# Mutating an antibody Fv against a nuclear transport factor 2 family protein

The target is a nuclear transport factor 2 family protein from Actinomycetes: MSDNVVSRFFELGAKEDLDGAWECFADDGVWILPEGDGPGTTLNKQEIREHIEKMNELSHQITAQGLEGVFEKPVFLTGGEQAVVEWSLRKIGGDVIERGIDLFTLRDGKILVKDVFRKA

The starting Fv has heavy (H:) and light (L:) chains, each numbered sequentially, and unprefixed residues are the target's: VH: QVQLQQSGPEDVKPGASVKISCKASGYDFTDDNYYFNWVKQSPGKGLEWLAHILLTGLTVYNPSLKSRATLTVDKSSSTVYLELRSLTSEDSSVYYCARGNFSEDIFGMDYWGQGTTVTVSS VL: DIVMTQTPSSLPVSLGDQASISCRSSQSLLPYYFRAFFEWYLQKPGQSPKLLIYKISNRFSGVPDRFSGSGSGTDFTLKISRVEAEDLGIYYCFQSLILPATFGAGTKLELK

Structure prediction before any mutation:
């Protein structure tokens, strides 16, 4: 299991340990979606648990279509309090269809903010 | 220039099978960014997605087909097939093939065949 | 299965009118993450359907700029700024993110 919480979050999700992935968030942690006007729809810790299940189901749906989500290794910003993960939806072995970044803000080894941006 | 040419009309009896062909031209058929859908349109009705097939052979079927359908692809003839078995009058419809395109951010059906009318009558 | 509800079912217009067609999905299509799985099609009388809009708002090749698409979550809209005779026919929305893929029931754009 990776030492940093960002890598661990994705590793637990890939293993379908959804409770483990959820516990990577601080109790006051938020997940900000790339939807809505202004700053984006913000999910609290309780709402994040349901969202993790929906994302896991989505992963199965896109695999059934010959697609995959790819999450790159985190790049940590100066000070170690923030990390960026590039992600893409692509045809397995092929071209990128959608892409974006997740910007993580960390506190005490937990995810405080997961802010999602999608390339237009 | 892209063209999907479907086989001609079918008049069959209940319980029979039909196999509809869809021949593609005007692009590189071996490019696996393209895949194929089949869509049903009953008389005076809307559209129903039936299935798709990737060039790898990966297939997904609408459960409404109740396992009565088989999609195949023949790369050597640039042709996709839909086989429907155990036909009833509910299968009387126009059947379209349509091309999906991963490489253009188009997950819909960018080009459609002319349709094949299947009539099932006792 | 995802139900796609189109309104109205019939839309009588005069040429030159603005037209608006709504499509609502029975659950979120997560298009705020992935926009690639929502399209609009036009089927003119006696013809096969043709792709009109993909990725919610992108016009397919050859589609006039009087057509525009928008939406997110569960609510999607197709607009025609000035209806022309060649625009008459049946419009369908379509989603393919959650299989089986599904169409709306259609909206018939017709002259008054």
């Amino acid at each position: 299991m990776s030492d940093n919480v960002v890598s661990r979050f994705f590793e637990l999700g890939a293993k379908e340990d959804l409770d483990g992935a959820w516990e990577c968030f601080a109790d006051d942690g938020v997940w900000i979606l790339p939807e809505g006007d202004g700053p984006g729809t913000t999910l609290n810790k309780q709402e994040i648990r349901e969202h993790i299940e929906k994302m896991n189901e989505l992963s199965h749906q896109i695999t059934a279509q010959g697609l995959e989500g790819v999450f790159e290794k985190p790049v940590f910003l100066t000070g170690g309090e923030q990390a960026v993960v590039e992600w893409s939806l692509r045809k397995i072995g092929g071209d990128v269809i959608e892409r974006g970044i997740d910007l993580f803000t960390l506190r005490d080894g937990k995810i405080l903010v997961k802010d999602v941006f999608r390339k237009a | 220039q892209v063209q999907l040419q479907q086989s001609g009309p079918e008049d069959v009896k209940p319980g029979a099978s039909v196999k509809i062909s869809c021949k593609a031209s005007g692009y590189d058929f071996t490019d696996d960014n393209y895949y194929f859908n089949w869509v049903k349109q009953s008389p005076g009705k809307g559209l129903e997605w039936l299935a798709h097939i990737l060039l790898t052979g990966l297939t997904v079927y609408n459960p409404s087909l109740k396992s009565r359908a088989t999609l195949t692809v023949d790369k050597s003839s640039s042709t996709v097939y839909l086989e429907l078995r155990s036909l009833t009058s509910e299968d009387s419809s126009v059947y379209y093939c349509a091309r999906g395109n991963f490489s253009e951010d188009i997950f819909g059906m960018d080009y459609w065949g002319q349709g094949t009318t299947v009539t099932v009558s006792s | 299965d995802i139900v796609m509800t189109q309104t109205p079912s019939s839309l009588p217009v005069s040429l030159g009118d603005q037209a608006s067609i709504s499509c609502r999905s029975s659950q979120s299509l997560l298009p705020y993450y992935f926009r690639a799985f929502f399209e609009w099609y036009l089927q003119k009388p006696g013809q096969s359907p043709k792709l009109l809009i993909y990725k919610i708002s992108n016009r397919f090749s050859g589609v006039p700029d009087r057509f525009s698409g928008s939406g997110s979550g569960t609510d999607f809209t197709l607009k025609i700024s000035r209806v022309e005779a060649e625009d008459l026919g049946i419009y369908y929305c379509f989603q393919s993110l959650i299989l089986p893929a599904t169409f709306g029931a259609g909206t018939k754009l017709e002259l008054k």

All structures and binding effects here come from a computer model, and none was measured.

## 1. H:Asp32Trp

In CDR-H1, H:Asp32 holds Lys91 through a salt bridge and a backbone hydrogen bond. Would you keep H:Asp32Trp or drop it?

Predicted binding hardly shifts, so the starting design stays. Tryptophan keeps the backbone bond and lies against the lysine, perhaps repaying the lost salt bridge with packing.

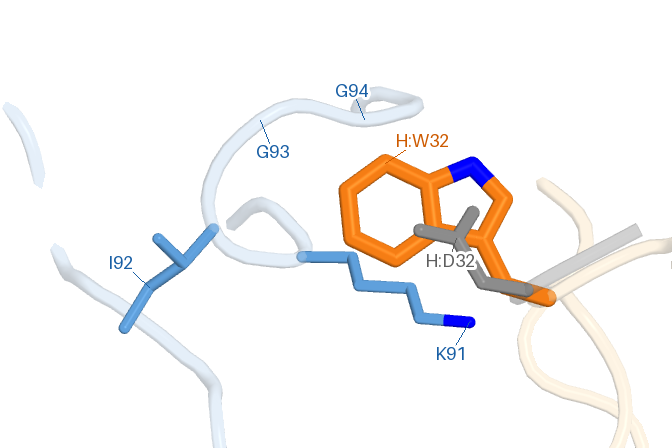
H:Asp32Trp beside Lys91, with the old side chain gray, the new one orange and target residues blue. Only one of the repeated predictions is pictured each time, with dashes for its possible hydrogen bonds; only those that persist from model to model count as bonds in the text.

## 2. H:Leu58Trp

H:Leu58, in CDR-H2, only grazes Ala64, Gln65 and Gly66 at the end of a target helix. Does H:Leu58Trp tighten or loosen the modelled complex?

Neither, and it is set aside. Tryptophan bonds to the Ala64 backbone and rests on Ala64 and Gly66. Meanwhile CDR-L1 exchanges contacts, losing a hydrogen bond to Arg118, which may cancel the gain.

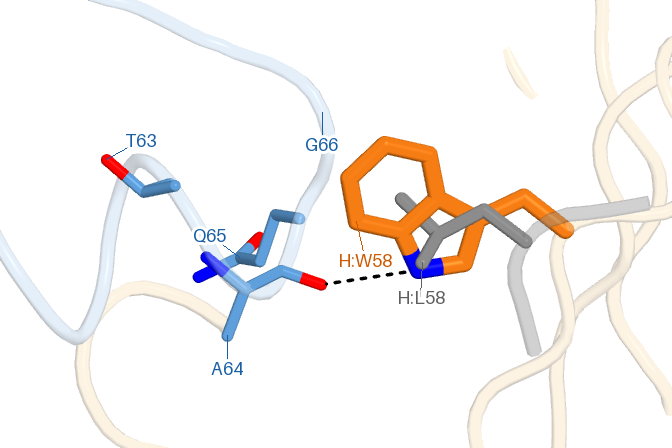
H:Leu58Trp near Ala64, Gln65 and Gly66.

## 3. L:Leu30Ala/Ala36Leu

In CDR-L1, L:Leu30 leans on the target's Leu58, and the L:Ala36 backbone bonds to Glu98. How does L:Leu30Ala/Ala36Leu compare with the starting design?

It probably matches it, and neither mutation is kept. L:Ala30 touches Glu35 instead, while L:Leu36 trades the hydrogen bond for packing on Glu98. Their separate effects are unknown.

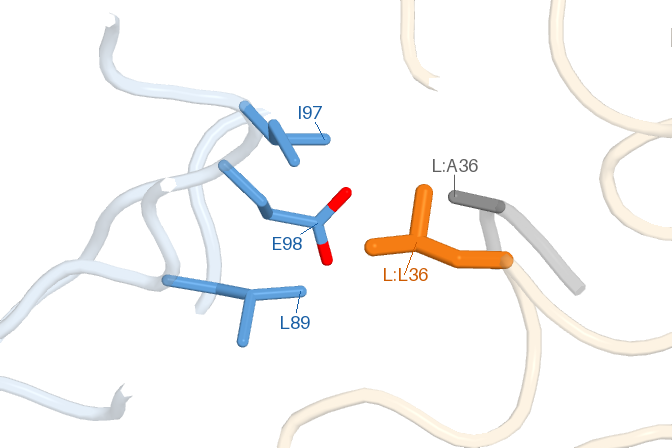
L:Ala36Leu near Leu89, Ile97 and Glu98.

## 4. H:Asn33Gly/Leu54His

H:Asn33 of CDR-H1 brushes Lys91 and Asp95, and H:Leu54 of CDR-H2 brushes Gln65. Does H:Asn33Gly/Leu54His favor or disfavor binding?

It disfavors predicted binding and is dropped. The model cannot place this binder reliably, so its contacts offer no explanation, and neither mutation can be blamed alone.

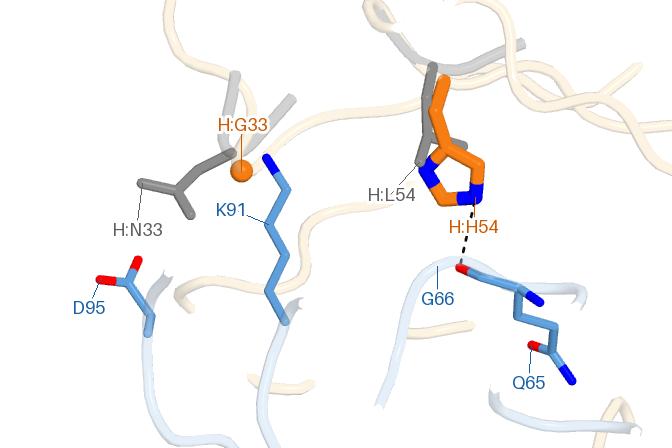
H:Asn33Gly/Leu54His with Gln65, Gly66, Lys91 and Asp95.

## 5. L:Phe34Ile

The ring of L:Phe34, in CDR-L1, meets the target's Leu58, Leu89 and Glu98. Can you tell me whether L:Phe34Ile improves affinity?

Predicted affinity holds steady, so phenylalanine stays. Isoleucine finds no lasting contact, and two hydrogen bonds disappear elsewhere. Its neighbor L:Tyr33 gains packing on Trp87, which may partly compensate.

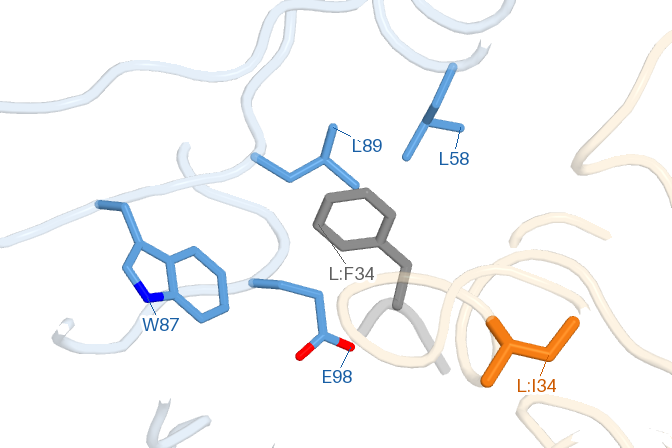
L:Phe34Ile near Leu58, Trp87, Leu89 and Glu98.

## 6. L:Pro31Gly

L:Pro31, also in CDR-L1, makes a backbone hydrogen bond to Arg118. Does L:Pro31Gly improve binding?

Yes, the model predicts it does, and this becomes the best design so far. Glycine only skims Pro34 and Arg118, so its own contacts do not explain the gain. Replacing the most constrained residue with the most flexible may let the loop settle more comfortably.

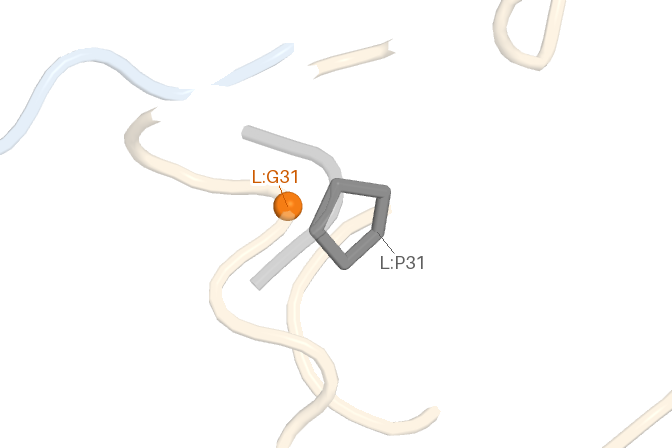
L:Pro31Gly, with no target residue close enough to be drawn.

## 7. H:Phe102Arg/L:Tyr33Asn

With glycine in place, H:Phe102 of CDR-H3 lies against Leu67, Lys91 and Ile97. L:Tyr33 of CDR-L1 touches Trp31 and Val116, and bonds to Lys114 and, through its backbone, Arg118. Would you keep H:Phe102Arg/L:Tyr33Asn or drop it?

Keep it: predicted binding improves, and both mutations carry forward. Arginine still touches Leu67 and adds a hydrogen bond to the Gln65 backbone. Asparagine retains the Arg118 bond and fits against Pro34, Trp87 and Val116.

Elsewhere, H:Phe107 gains contact with Leu67, L:Tyr32 with Met55 and L:Ile98 with Leu58. The interface may be seating better overall, but this design cannot divide the credit.

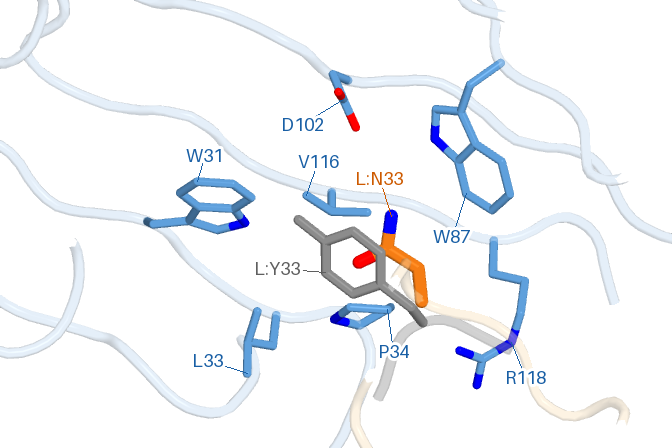
L:Tyr33Asn among Trp31, Pro34, Trp87, Val116 and Arg118.

## 8. H:Arg102Tyr

H:Arg102 now bonds to the Gln65 backbone and rests on Leu67. In the model, does H:Arg102Tyr tighten or loosen the complex?

It loosens it greatly, so arginine stays. Tyrosine preserves both interactions and even adds packing on Lys91, leaving the drop unexplained by its contacts. Arginine's charge or flexible reach may matter, since backbone carbonyls near a helix end can welcome a positive group.

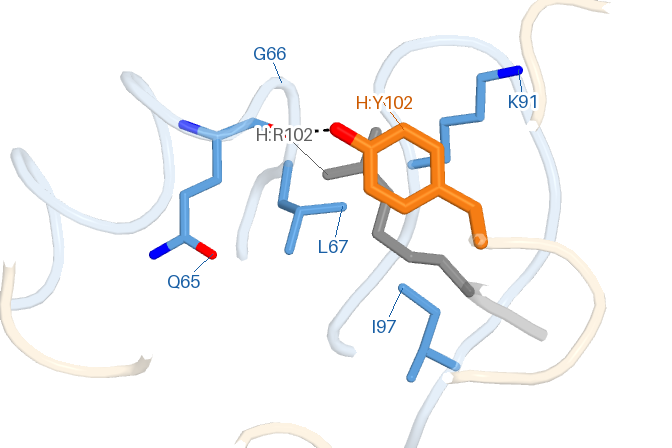
H:Arg102Tyr near Gln65, Leu67, Lys91 and Ile97.

## 9. L:Phe34Ser

In the best design so far, L:Phe34 covers the strand residues Trp87, Leu89 and Glu98. How does L:Phe34Ser compare?

It is predicted to fall far short and is discarded. Serine bonds to Glu98 but gives up the ring's packing, and the L:Ala36 backbone bond to Glu98 disappears. Since isoleucine was tolerated in the starting design, the need may be for hydrophobic bulk, or the ring may matter more in the altered loop.

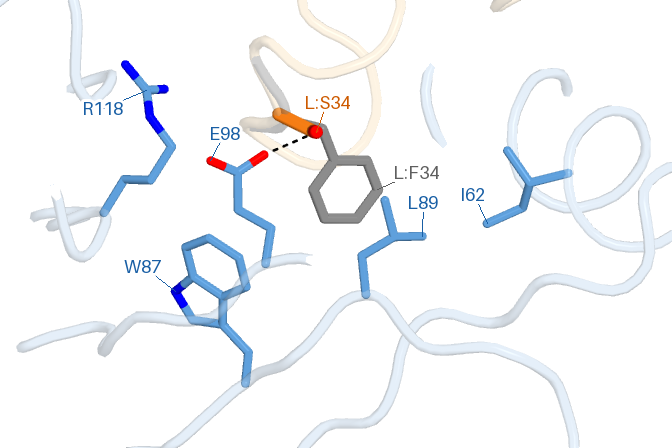
L:Phe34Ser near Trp87, Leu89 and Glu98.

## 10. L:Ser96Phe

In CDR-L3, L:Ser96 bonds to Gln65 through its backbone. Does L:Ser96Phe favor or disfavor binding?

It strongly disfavors predicted binding, so serine stays. The backbone bond survives, but H:Phe107 loses Leu67 and Ile97, and L:Asn33 loses Pro34. Despite some new contacts elsewhere, the bulky ring probably disturbs neighboring loops.

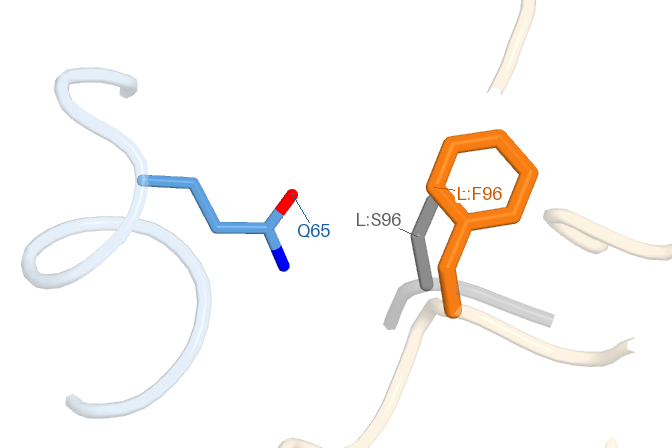
L:Ser96Phe beside Gln65.

## 11. L:Phe37Trp

L:Phe37, in CDR-L1, sits against a hydrophobic cluster of Ile62, Leu67 and Leu89. Would you say L:Phe37Trp improves affinity?

No, predicted affinity drops sharply, and phenylalanine remains. Tryptophan keeps only Leu67, while H:Phe107 loses that residue and L:Ala36 loses its bond to Glu98. The larger ring seems too big for the space.

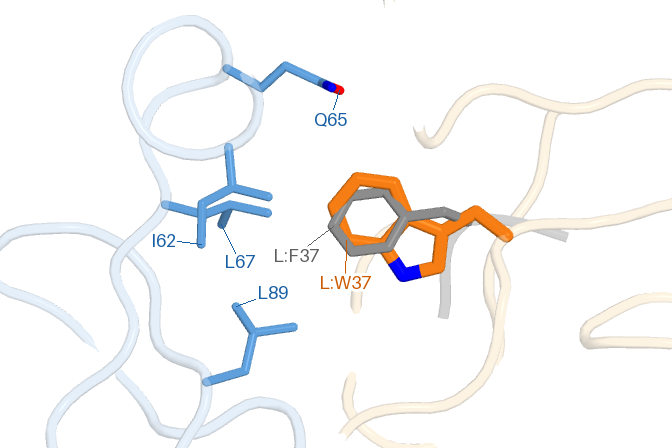
L:Phe37Trp near Ile62, Leu67 and Leu89.

## 12. H:Arg102Asn/L:Gly31Asn

H:Arg102 engages the Gln65 backbone and Leu67, while L:Gly31 now lightly touches His51, Met55 and Leu58. Does H:Arg102Asn/L:Gly31Asn improve binding?

No, predicted binding is much worse, and both are dropped. H:Asn102 makes only glancing contacts, without the hydrogen bond, and L:Asn31 has no stable partner. Shorter reach at the first site or reduced flexibility at the second could be responsible.

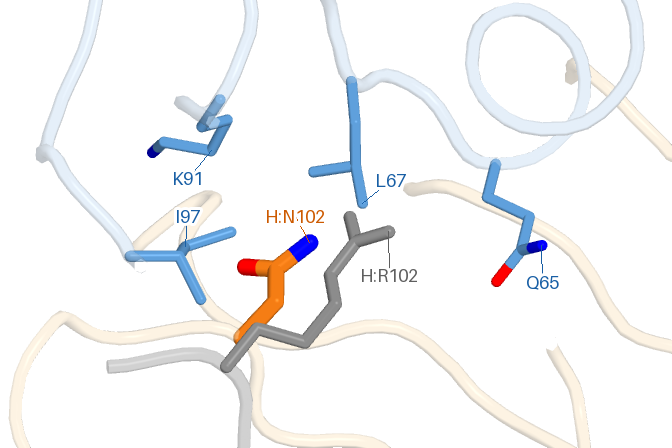
H:Arg102Asn near Gln65, Leu67, Lys91 and Ile97.

## 13. L:Tyr32Leu

L:Tyr32, in CDR-L1, currently packs only against Met55. Would you keep L:Tyr32Leu or drop it?

Keep it: predicted binding improves, making this the best design so far. Leucine touches Met55, Leu58 and Ile62 along one face of the target helix, and L:Phe34 gains Ser88. A compact, branched side chain probably fits this nonpolar surface better than a long ring tipped with a hydroxyl.

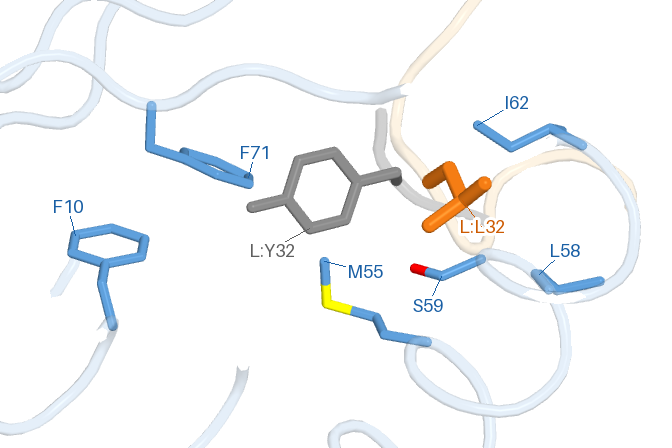
L:Tyr32Leu near Met55, Leu58 and Ile62.

## 14. H:Arg102Tyr with L:Leu32

With L:Leu32 in place, H:Arg102 still contacts the Gln65 backbone and Leu67. Does H:Arg102Tyr tighten or loosen this modelled complex?

It loosens it markedly and is again dropped. This time no trustworthy binding arrangement emerges, so contacts cannot be compared, but the preference for arginine holds in both backgrounds.

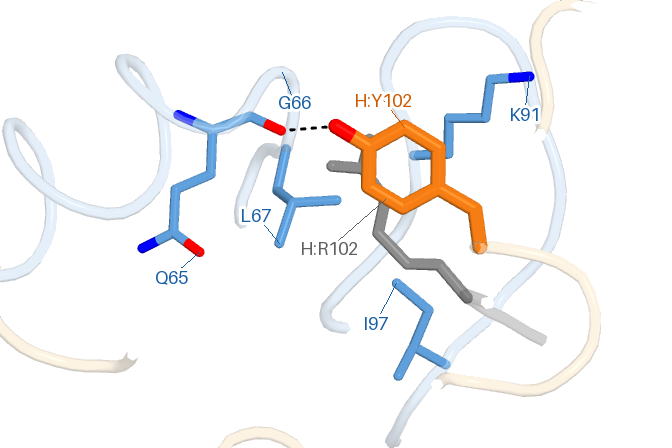
H:Arg102Tyr with Gln65, Gly66, Leu67, Lys91 and Ile97.

## 15. H:Arg102Phe

H:Arg102Phe restores the original residue, replacing the side chain that reaches the Gln65 backbone and Leu67. How does it compare with the best design so far?

It is predicted to do far worse, with an uncertain placement on the target, so arginine stays. This reversal isolates one half of design 7 and suggests that arginine matters in the present background. What L:Asn33 contributes alone remains unknown.

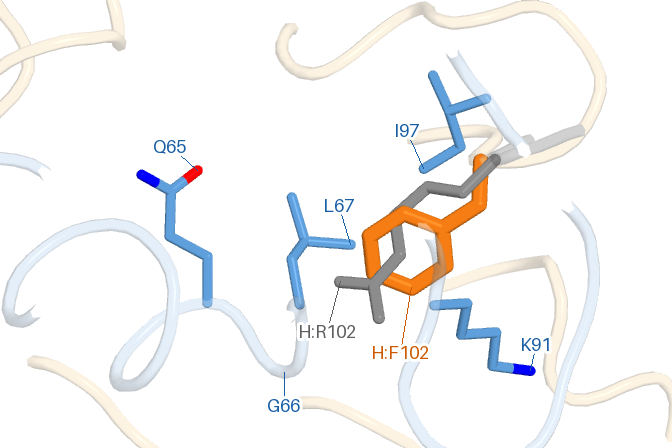
H:Arg102Phe near Gln65, Leu67, Lys91 and Ile97.

## 16. L:Ala36Lys

L:Ala36 makes a backbone hydrogen bond to the acidic strand residue Glu98. Does L:Ala36Lys favor or disfavor binding?

It heavily disfavors predicted binding and is discarded. Lysine forms a salt bridge with Glu98 and bonds to the Ile97 backbone. However, the original backbone bond goes, as do the contacts of H:Phe107 with Leu67, L:Gln27 with Lys54 and L:Asn33 with Pro34.

Leucine also lost that backbone bond in design 3, paired with another mutation, without a predicted penalty. The likelier trouble is therefore accommodating a long, charged side chain here.

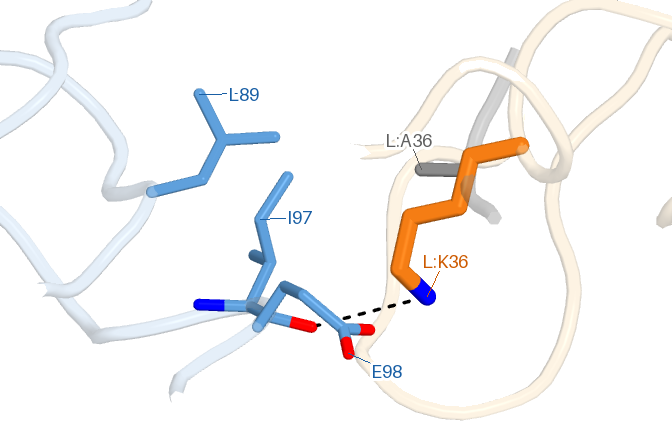
L:Ala36Lys near Leu89, Ile97 and Glu98.

## 17. L:Leu97Phe

L:Leu97, in CDR-L3, rests on the target's Leu58. Can you tell me whether L:Leu97Phe improves affinity?

No, predicted affinity falls steeply, and leucine stays. The ring merely grazes Leu58, Gln61 and Gln65, while L:Leu32 loses Ile62 and L:Gln27 loses its bond to Lys54. Phenylalanine may fit poorly against the helix and displace nearby CDR-L1.

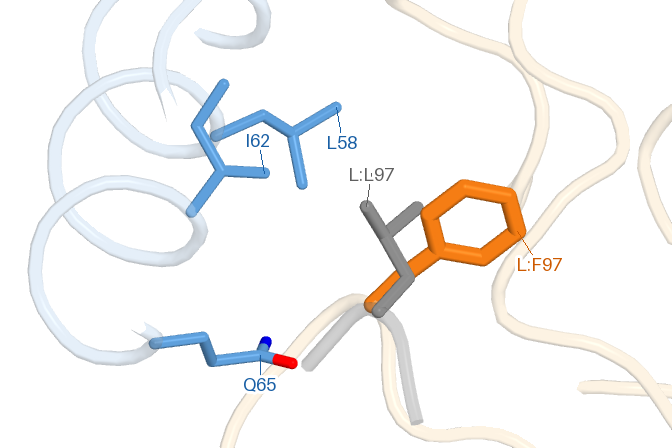
L:Leu97Phe near Leu58, Ile62 and Gln65.

## What this target wants from a binder

Design 13 is the best overall, combining H:Phe102Arg with L:Pro31Gly/Tyr32Leu/Tyr33Asn. It is predicted to bind far better than the start, with a confidently modelled interface.

Its sequence is: VH: QVQLQQSGPEDVKPGASVKISCKASGYDFTDDNYYFNWVKQSPGKGLEWLAHILLTGLTVYNPSLKSRATLTVDKSSSTVYLELRSLTSEDSSVYYCARGNRSEDIFGMDYWGQGTTVTVSS VL: DIVMTQTPSSLPVSLGDQASISCRSSQSLLGLNFRAFFEWYLQKPGQSPKLLIYKISNRFSGVPDRFSGSGSGTDFTLKISRVEAEDLGIYYCFQSLILPATFGAGTKLELK

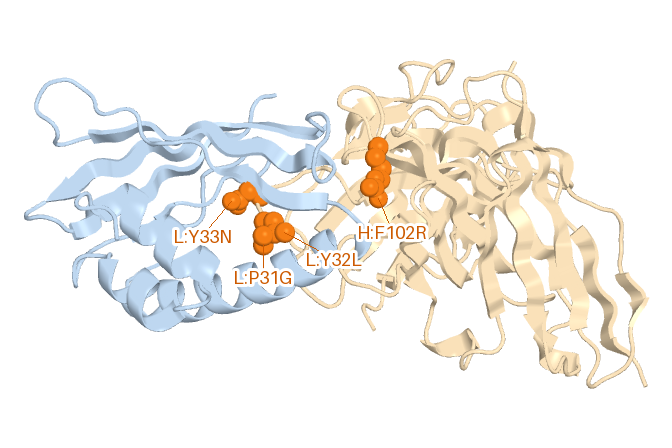
The final complex, with the target pale blue, the binder pale orange and the side chains that differ from the start as orange spheres.

The predictions favor well-fitted hydrophobic side chains across the target's helix and neighboring strands, supplied mainly by CDR-L1. L:Leu32 covers Met55, Leu58 and Ile62, with L:Leu97 also on Leu58. L:Phe34 supplies bulk at Trp87 and Leu89, L:Phe37 fits Ile62, Leu67 and Leu89, and H:Phe107 covers Leu67 and Ile97. Glycine at L:31 may help the loop adopt this arrangement.

Around that core, the modelled interface relies on hydrogen bonds from the binder's backbone: L:Asn33 to Arg118, L:Arg35 and L:Ala36 to Glu98, L:Ser96 to Gln65, and L:Leu99 to Gln61. At H:102 the predictions favor arginine, which reaches the Gln65 backbone, over either aromatic residue tried. Salt bridges join H:Asp32 to Lys91 and H:Glu104 to Arg99, though the first proved replaceable in the starting design.

The predictions argue against larger rings at L:37, L:96 and L:97, serine at L:34 and lysine at L:36. They also give little reason to chase an extra hydrogen bond or salt bridge when it costs the surrounding fit.